Student: The target is an HTH luxR-type domain-containing protein from Sphingobacteriaceae, with this sequence: MITDKDFEDFLDNDQKAFKKVFETYQHVLMYYVVEATQNESTAEEIVQEAFVQLFLQKDKLSTPEQIYPFLFTVVKRQTISTYRRKMSSKRYMDELGALWSEAEHTVLERIAGAEIQEAFDRSVNELPLRQKQVFLLSRLENKSYQEIADHLGVSKNTVKNQLISATKIIKLKLARFQNLILSFFLFFL

The starting design is a 65-residue minibinder: MSKKKEKEIEELLEKLRELAKKIIELFNKILASDDDDDNNEVWTEFFKKAREFFETLRKYMKKKQ

The predicted pose of the binder on its target:
């Protein structure tokens, strides 16, 4: 994912930060635009234009979590525009509407959902081993401090301190993706 | 698409909506809490609902194939 430092560097026109932003999102956007257009060359043009628009408008973004929604909005708009230019018949316009509705649900449900699920998984997996063990047993398996202490062969105080440390780290990581997380779930309302 | 299939898809979407509403509520509670706050039940419920959401989402995606 894009760190606050990466985002600051990206706003400052750092080429390394731009490359990281591109590599983070390029493949997932290509996957869905290719599926929507059935044309890899057209999809490359659409995705590349979305990154050009991101670069030109990046100063309007406040957090790194706004990057993906911005890119998705641009590729969706460009994909629809491309079909309209190539297809003028009523039948093709109806098929385009159905295809894009499917692609929009697919992108939001599979790609954004996968990224949200991966953000949850990474926030836990990146913890130091003992903190990860304590967090998983407590937060996901709902074990008491005593049950965890017995399982790991440590004191209850060690469990409590490790859990506080793990919770702090995970809360900070999830807060970085606050806008993406909220936007994703708000889409379903 | 059959009427039965459409009904099943709509039931899955309704479940996703209810889960999303709960997840947003729980996530906002997590973000508002202090770092040392003992919110085990909020955290447990948040991850439980998130897992249930993604499981339901996978079922929904499979049904639409």
């Amino acid at each position: 994912m894009i760190t606050d430092k990466d985002f600051e560097d990206f706003l400052d026109n750092d080429q390394k930060a731009f490359k990281k932003v591109f590599e983070t999102y390029q493949h997932v956007l290509m996957y869905y635009v290719v599926e929507a257009t059935q044309n890899e060359s057209t999809a490359e043009e659409i995705v590349q234009e979305a990154f050009v628009q991101l670069f030109l408008q990046k100063d309007k973004l406040s957090t790194p979590e706004q990057i993906y929604p911005f890119l998705f909005t641009v590729v969706k708009r460009q994909t629809i525009s491309t079909y309209r230019r190539k297809m003028s018949s009523k039948r093709y316009m109806d098929e385009l509407g159905a295809l894009w509705s499917e692609a929009e649900h697919t992108v939001l449900e599979r790609i954004a959902g996968a990224e949200i699920q991966e953000a949850f998984d990474r926030s836990v997996n990146e913890l130091p081993l003992r903190q990860k063990q304590v967090f998983l047993l407590s937060r996901l398996e709902n074990k008491s401090y005593q049950e965890i202490a017995d399982h790991l062969g440590v004191s209850k105080n060690t469990v409590k301190n490790q859990l506080i440390s793990a919770t702090k780290i995970i809360k900070l990581k999830l807060a970085r993706f606050q806008n993406l997380i909220l936007s994703f779930f708000l889409f379903f309302l | 698409m059959s009427k039965k299939k459409e009904k099943e898809i709509e039931e899955l979407l309704e479940k996703l909506r209810e889960l999303a509403k709960k997840i947003i509520e729980l996530f906002n509670k997590i973000l508002a809490s202090d770092d040392d706050d003992d919110n085990n039940e909020v955290w447990t419920e948040f991850f439980k609902k998130a897992r249930e959401f993604f499981e339901t989402l996978r079922k929904y995606m499979k049904k639409k194939q």

How does it sit on the target?

Tutor: All structures and outcomes here are computed by a prediction model, not measured. The binder lays two helices against a largely helical surface. On helix 1, L16, A20, I23, I24 and F27 cover a hydrophobic stretch of the target from L174 to L189. On helix 2, W43 and F47 meet target F135, while F46, A50 and F54 gather around target F120. In the connecting loop, D35 forms a salt bridge with target K171.

Student: Here is a claim: the L16V, R17K, I23V variant binds better than the start. Agree or disagree?

Tutor: Disagree; it is predicted to bind worse. The two helix 1 valines still touch target F188 and F185, but K17 gives up the arginine's contact with target L189. Smaller side chains may cover this patch less well, though no single mutation can be blamed. The start remains the running best.

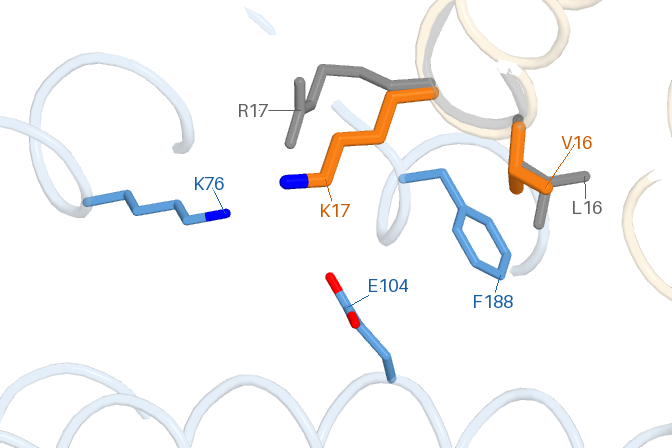
R17K and L16V near target F188, with the old binder laid onto the new pose; old side chains are gray, new ones orange and target residues blue. Throughout, dashed lines are the polar contacts of just the one model drawn; the description keeps to bonds found in a majority of the models.

Student: Does N40Q improve binding, or is it a liability?

Tutor: It improves predicted binding and joins the running best. On helix 2, N40 hydrogen-bonds to target R139. Glutamine keeps that bond, adds one to target T167 and rests against target L163. Its extra methylene probably brings more partners within reach of the same amide group.

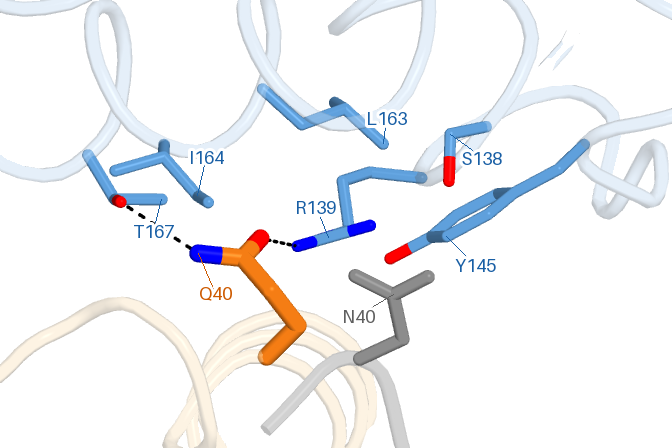
N40Q among target R139, L163 and T167.

Student: Say whether S33G with R51K hurts or helps binding.

Tutor: Neither, in the prediction, so they are not kept. Loop residue 33 bonds to target K171 through its backbone, which glycine can do too. On helix 2, K51 loses the arginine's contact with target L140, apparently at little cost.

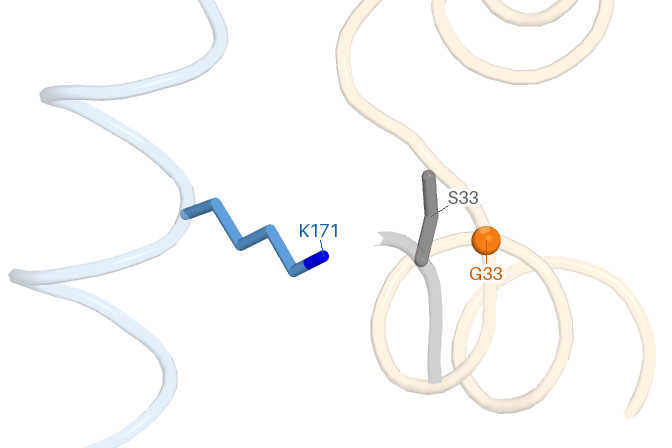
S33G beside target K171.

Student: Would I30Y with L31I be considered affinity-maturing?

Tutor: No, the pair sharply erodes predicted affinity. At the end of helix 1, Y30 keeps its predecessor's contacts with target K171 and even adds a hydrogen bond. However, I31 only grazes target Q178, where leucine packed, and binder F27 loses target L174. The bulky ring or the altered branching may disturb the neighbouring fit.

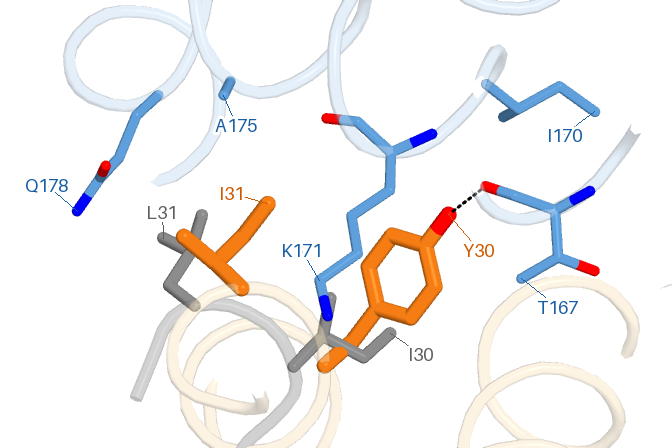
I30Y and L31I near target K171 and Q178, with the old binder laid onto the new pose.

Student: My claim is that the F54Y, M61I variant beats the running best. Do you agree?

Tutor: I disagree; it is predicted to bind far worse. On helix 2, F54 sits among target I116, Q117, F120 and F184, and M61 touches target E109. The variant cannot be placed reliably, so its contacts offer no explanation. Burying a hydroxyl in that mostly nonpolar site could be costly, but M61I may contribute.

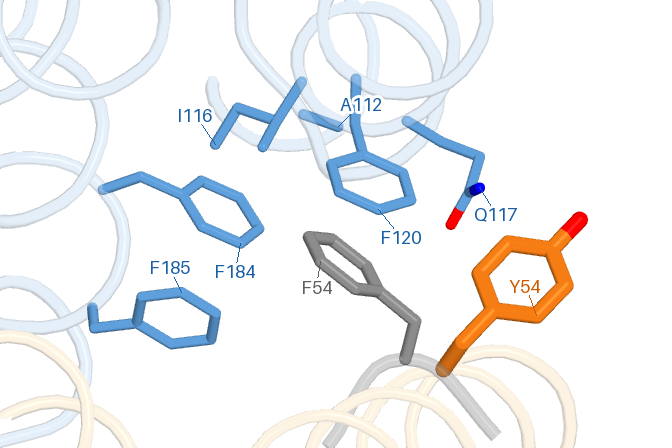
F54Y with target I116, Q117, F120 and F184.

Student: Is L31M an improvement or a liability?

Tutor: Neither; it is modelled as neutral and is not kept. This helix 1 side chain trades target Q178 for K171 and A175, and the exchange seems to be about even.

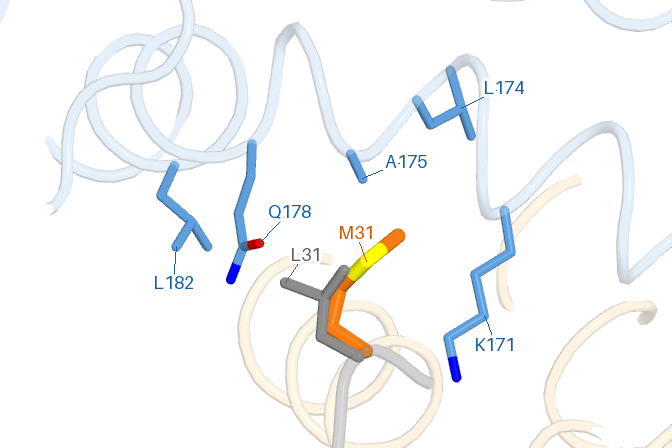
L31M near target K171, A175 and Q178.

Student: Do R17E, A20V and D36V together hurt or help?

Tutor: They hurt predicted binding badly. On helix 1, residue 17 stays in marginal contact, and V20 adds target L189 to F185. In the loop, V36 finds target L163, I164 and T167 but forfeits the aspartate's salt bridge to target K171. Losing that charge pair may outweigh the new packing, although the mutations are not separated.

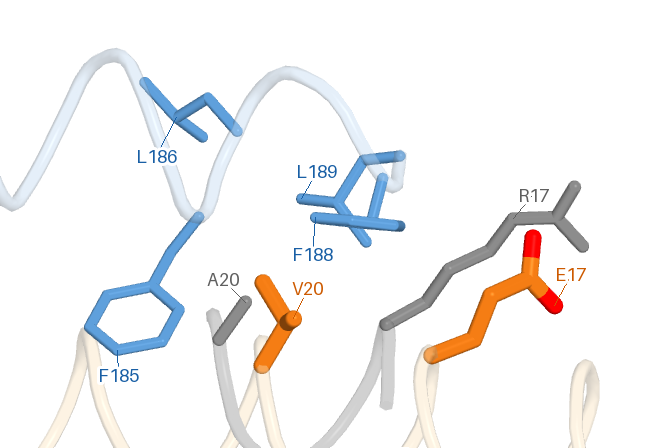
A20V and R17E near target F185, F188 and L189.

Student: Would R17H with W43T mature affinity?

Tutor: No, computed affinity falls. H17 gains a hydrogen bond to the backbone of target F188. But where W43 spans target T167, I170 and K171, threonine reaches only target F135. A small side chain probably cannot replace the broad indole surface.

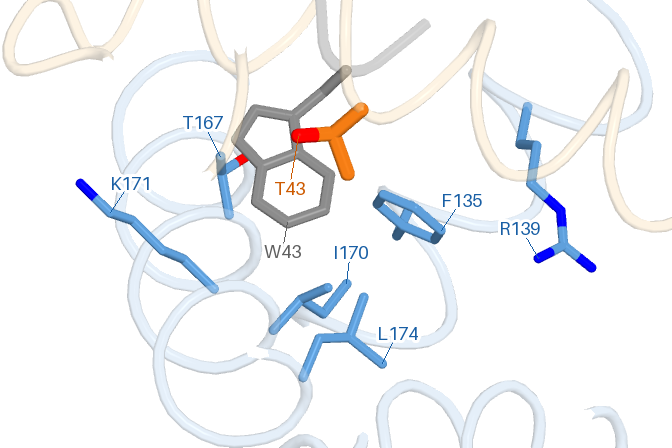
W43T among target F135, T167, I170 and K171.

Student: Suppose I claim that the L16I, F46Y, K64E variant is the better binder. Agree or disagree?

Tutor: Disagree; the prediction is far worse. Residue 16 moves from target F188 to F184. On helix 2, Y46 leaves target F120 and hydrogen-bonds to target Q178, while E64 loses the lysine's bond to target S101. The whole binder shifts, so the cause is hard to assign.

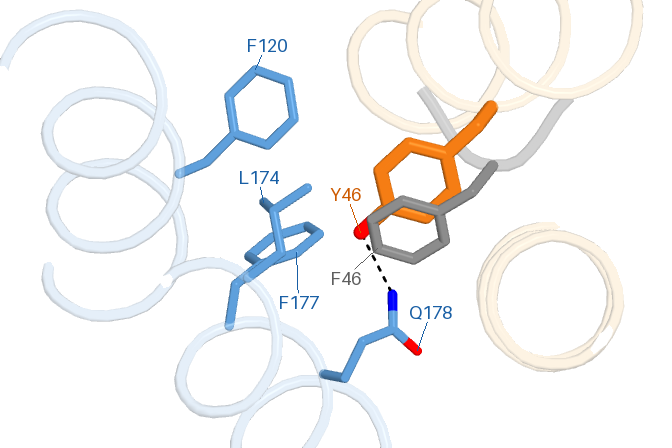
F46Y with target F120, L174, F177 and Q178.

Student: Do A20E, F27L and L57A improve binding, or are they a liability?

Tutor: They are a severe predicted liability, and no dependable pose emerges. In the running best, A20 touches target F185, F27 spans target L174, Q178, I181 and L182, and L57 meets target F188. Adding a charge while shrinking two hydrophobic side chains plausibly undermines this greasy interface.

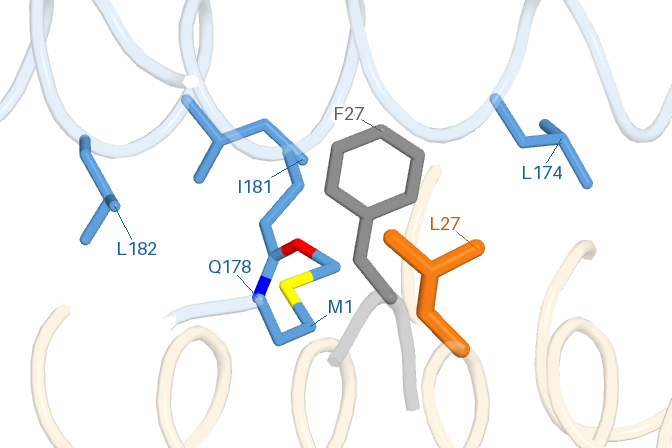
F27L with target L174, Q178, I181 and L182.

Student: Say whether I23W, I30N and Q40I hurt or help.

Tutor: They are predicted to hurt greatly. Beforehand, I23 lies against target F185, I30 against target K171, and Q40 bonds to target R139 and T167. The new placement is too uncertain to read. Tryptophan may crowd its site, asparagine offers less nonpolar surface, and isoleucine cannot make glutamine's side-chain hydrogen bonds.

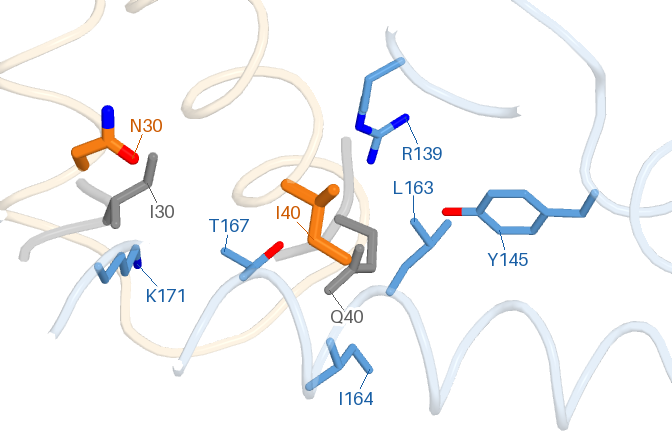
Q40I and I30N with target R139, T167 and K171.

Student: Would N28L, L31M and F47Y count as affinity-maturing?

Tutor: Yes, predicted affinity rises, and all three enter the running best. The pose shifts, and L28 on helix 1 settles onto target L182, which asparagine only brushed. M31 exchanges target Q178 for K171, L174 and A175. On helix 2, Y47 keeps target F135 and swaps I170 for V124 and L140. Broader hydrophobic coverage is a likely reason. L31M alone was neutral, so the gain seems to need at least one of the others.

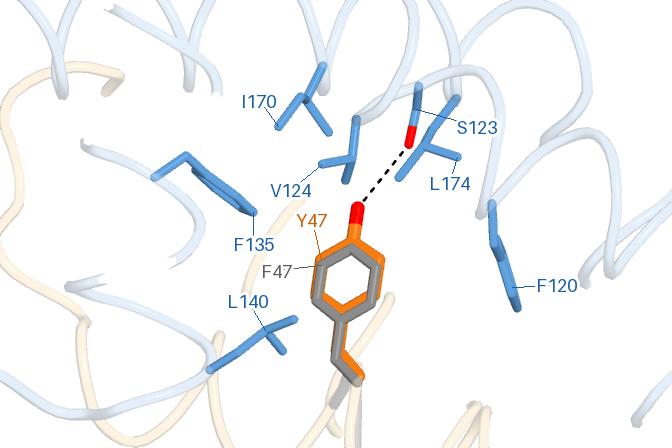
F47Y near target V124, F135 and L140, with the old binder laid onto the new pose.

Student: The claim for this trial is that Y47R binds better than the running best. Agree?

Tutor: No; it is expected to bind far worse. Arginine retains target L140 but loses V124 and F135, and binder F46 and A50 both come away from target F120. This nonpolar site appears to prefer an aromatic ring, phenylalanine or tyrosine, to a flexible charged chain.

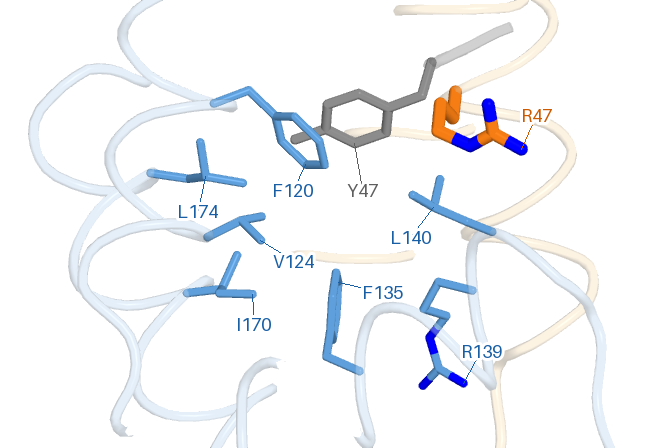
Y47R among target F120, V124, F135 and L140.

Student: Does F27L alone improve binding, or is it a liability?

Tutor: It is a large liability in the model. Leucine holds on to target L182 but misses L174, Q178 and I181. Here the mutation is isolated, and it suggests that the ring's breadth is needed to bridge those residues.

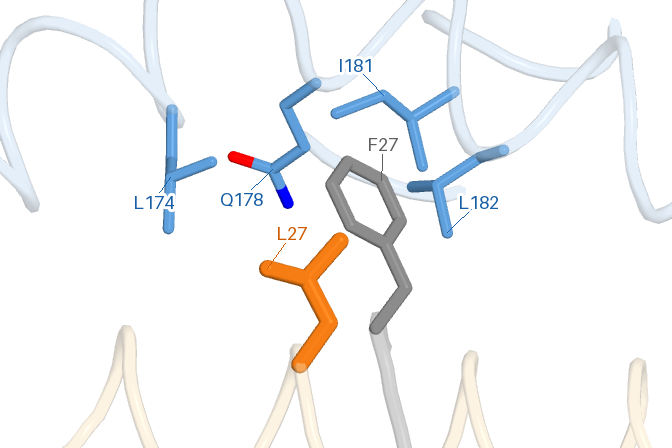
F27L beside target L174, Q178, I181 and L182.

Student: Does L28K hurt or help?

Tutor: It hurts predicted binding. Lysine still touches target L182, so the local contacts do not explain much. Farther off, binder Q40 and T44 lose hydrogen bonds to target N142 and R139. Leucine may simply be a better partner for a nonpolar neighbour.

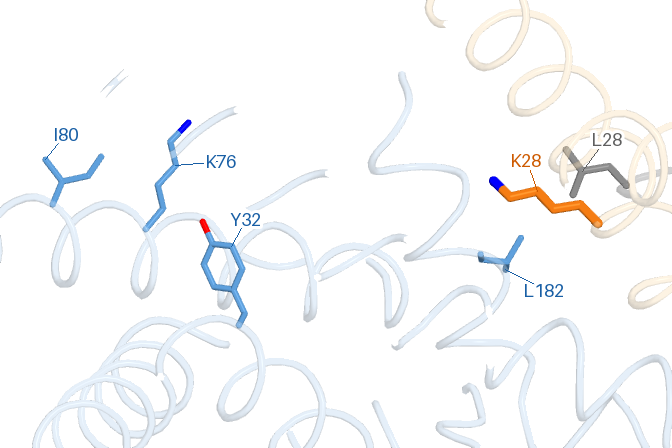
L28K next to target L182.

Student: Would T44V with A50L be considered affinity-maturing?

Tutor: Yes, modelled affinity improves, and both helix 2 mutations are carried forward. V44 gives up threonine's hydrogen bond to the backbone of target R139 and instead nestles against target R139 and N142. L50 keeps target F120 and extends to F185, though binder F54 loses both. The new packing seems to outweigh the losses, but neither mutation can take the credit alone.

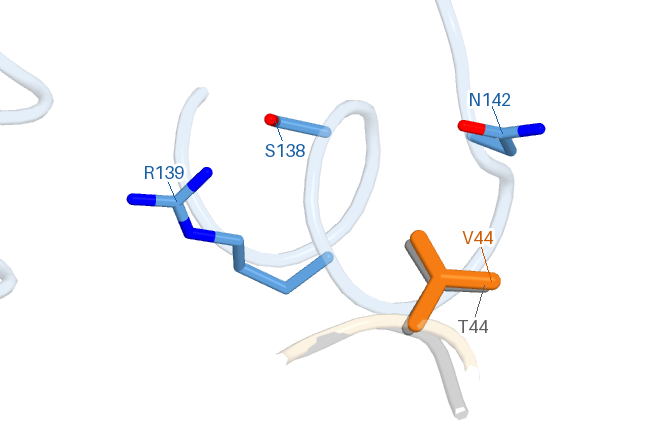
T44V near target S138, R139 and N142.

Student: I claim that the D35Y, K64G variant outperforms the running best. Agree or disagree?

Tutor: Disagree; predicted binding is about equal, and the running best stands. In the loop, Y35 loses the salt bridge to target K171 but lies against target T167, K168 and K171, which may compensate. Binder residue 64 has no lasting target contact either way.

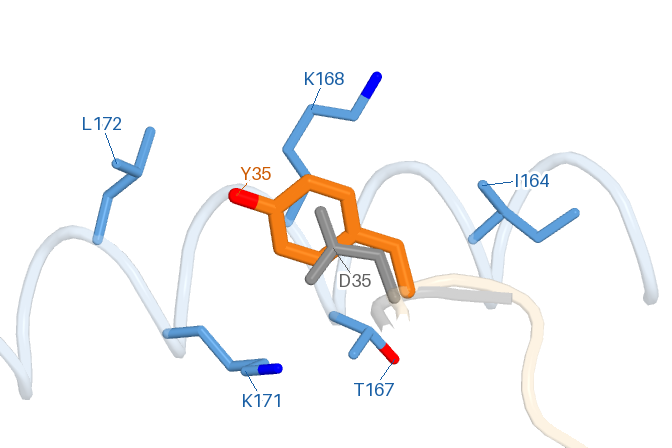
D35Y beside target T167, K168 and K171.

Student: Which design comes out best overall?

Tutor: The one carrying N28L, L31M, N40Q, T44V, F47Y and A50L. It is predicted to bind far better than the start, with a confidently modelled interface. Its sequence is: MSKKKEKEIEELLEKLRELAKKIIELFLKIMASDDDDDNQEVWVEFYKKLREFFETLRKYMKKKQ

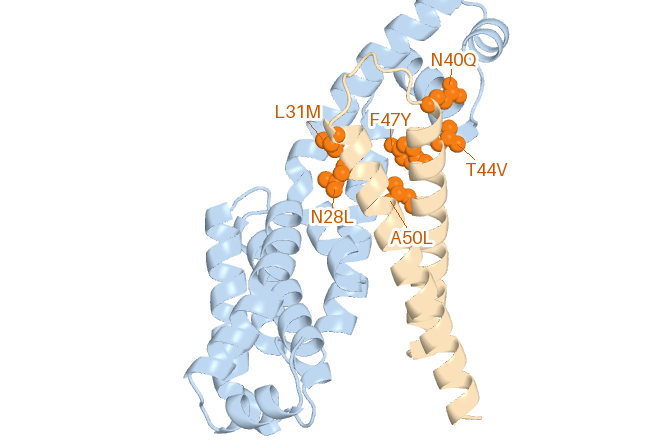
The final complex, with the target pale blue, the binder pale orange and the side chains that differ from the start as orange spheres.

Student: So what does this target want from a binder?

Tutor: The predictions favor a broad hydrophobic face anchored by aromatic rings. The clearest cases are binder F27, against target L174, I181 and L182, and an aromatic at binder position 47, against target F135 and L140. Binder W43, F46 and F54 also look worth keeping, though they change only alongside other mutations. Around these, the favored design has nonpolar side chains at 28, 31, 44 and 50.

At the polar edge, the predictions favor glutamine at binder position 40 for hydrogen bonding, and the best design keeps its loop against target K171. They argue against shrinking the aromatic anchors or putting charges at binder positions 28 and 47. Tyrosine is not automatically a safe substitute for phenylalanine: it is part of a gain at 47, but of large losses at 46 and 54.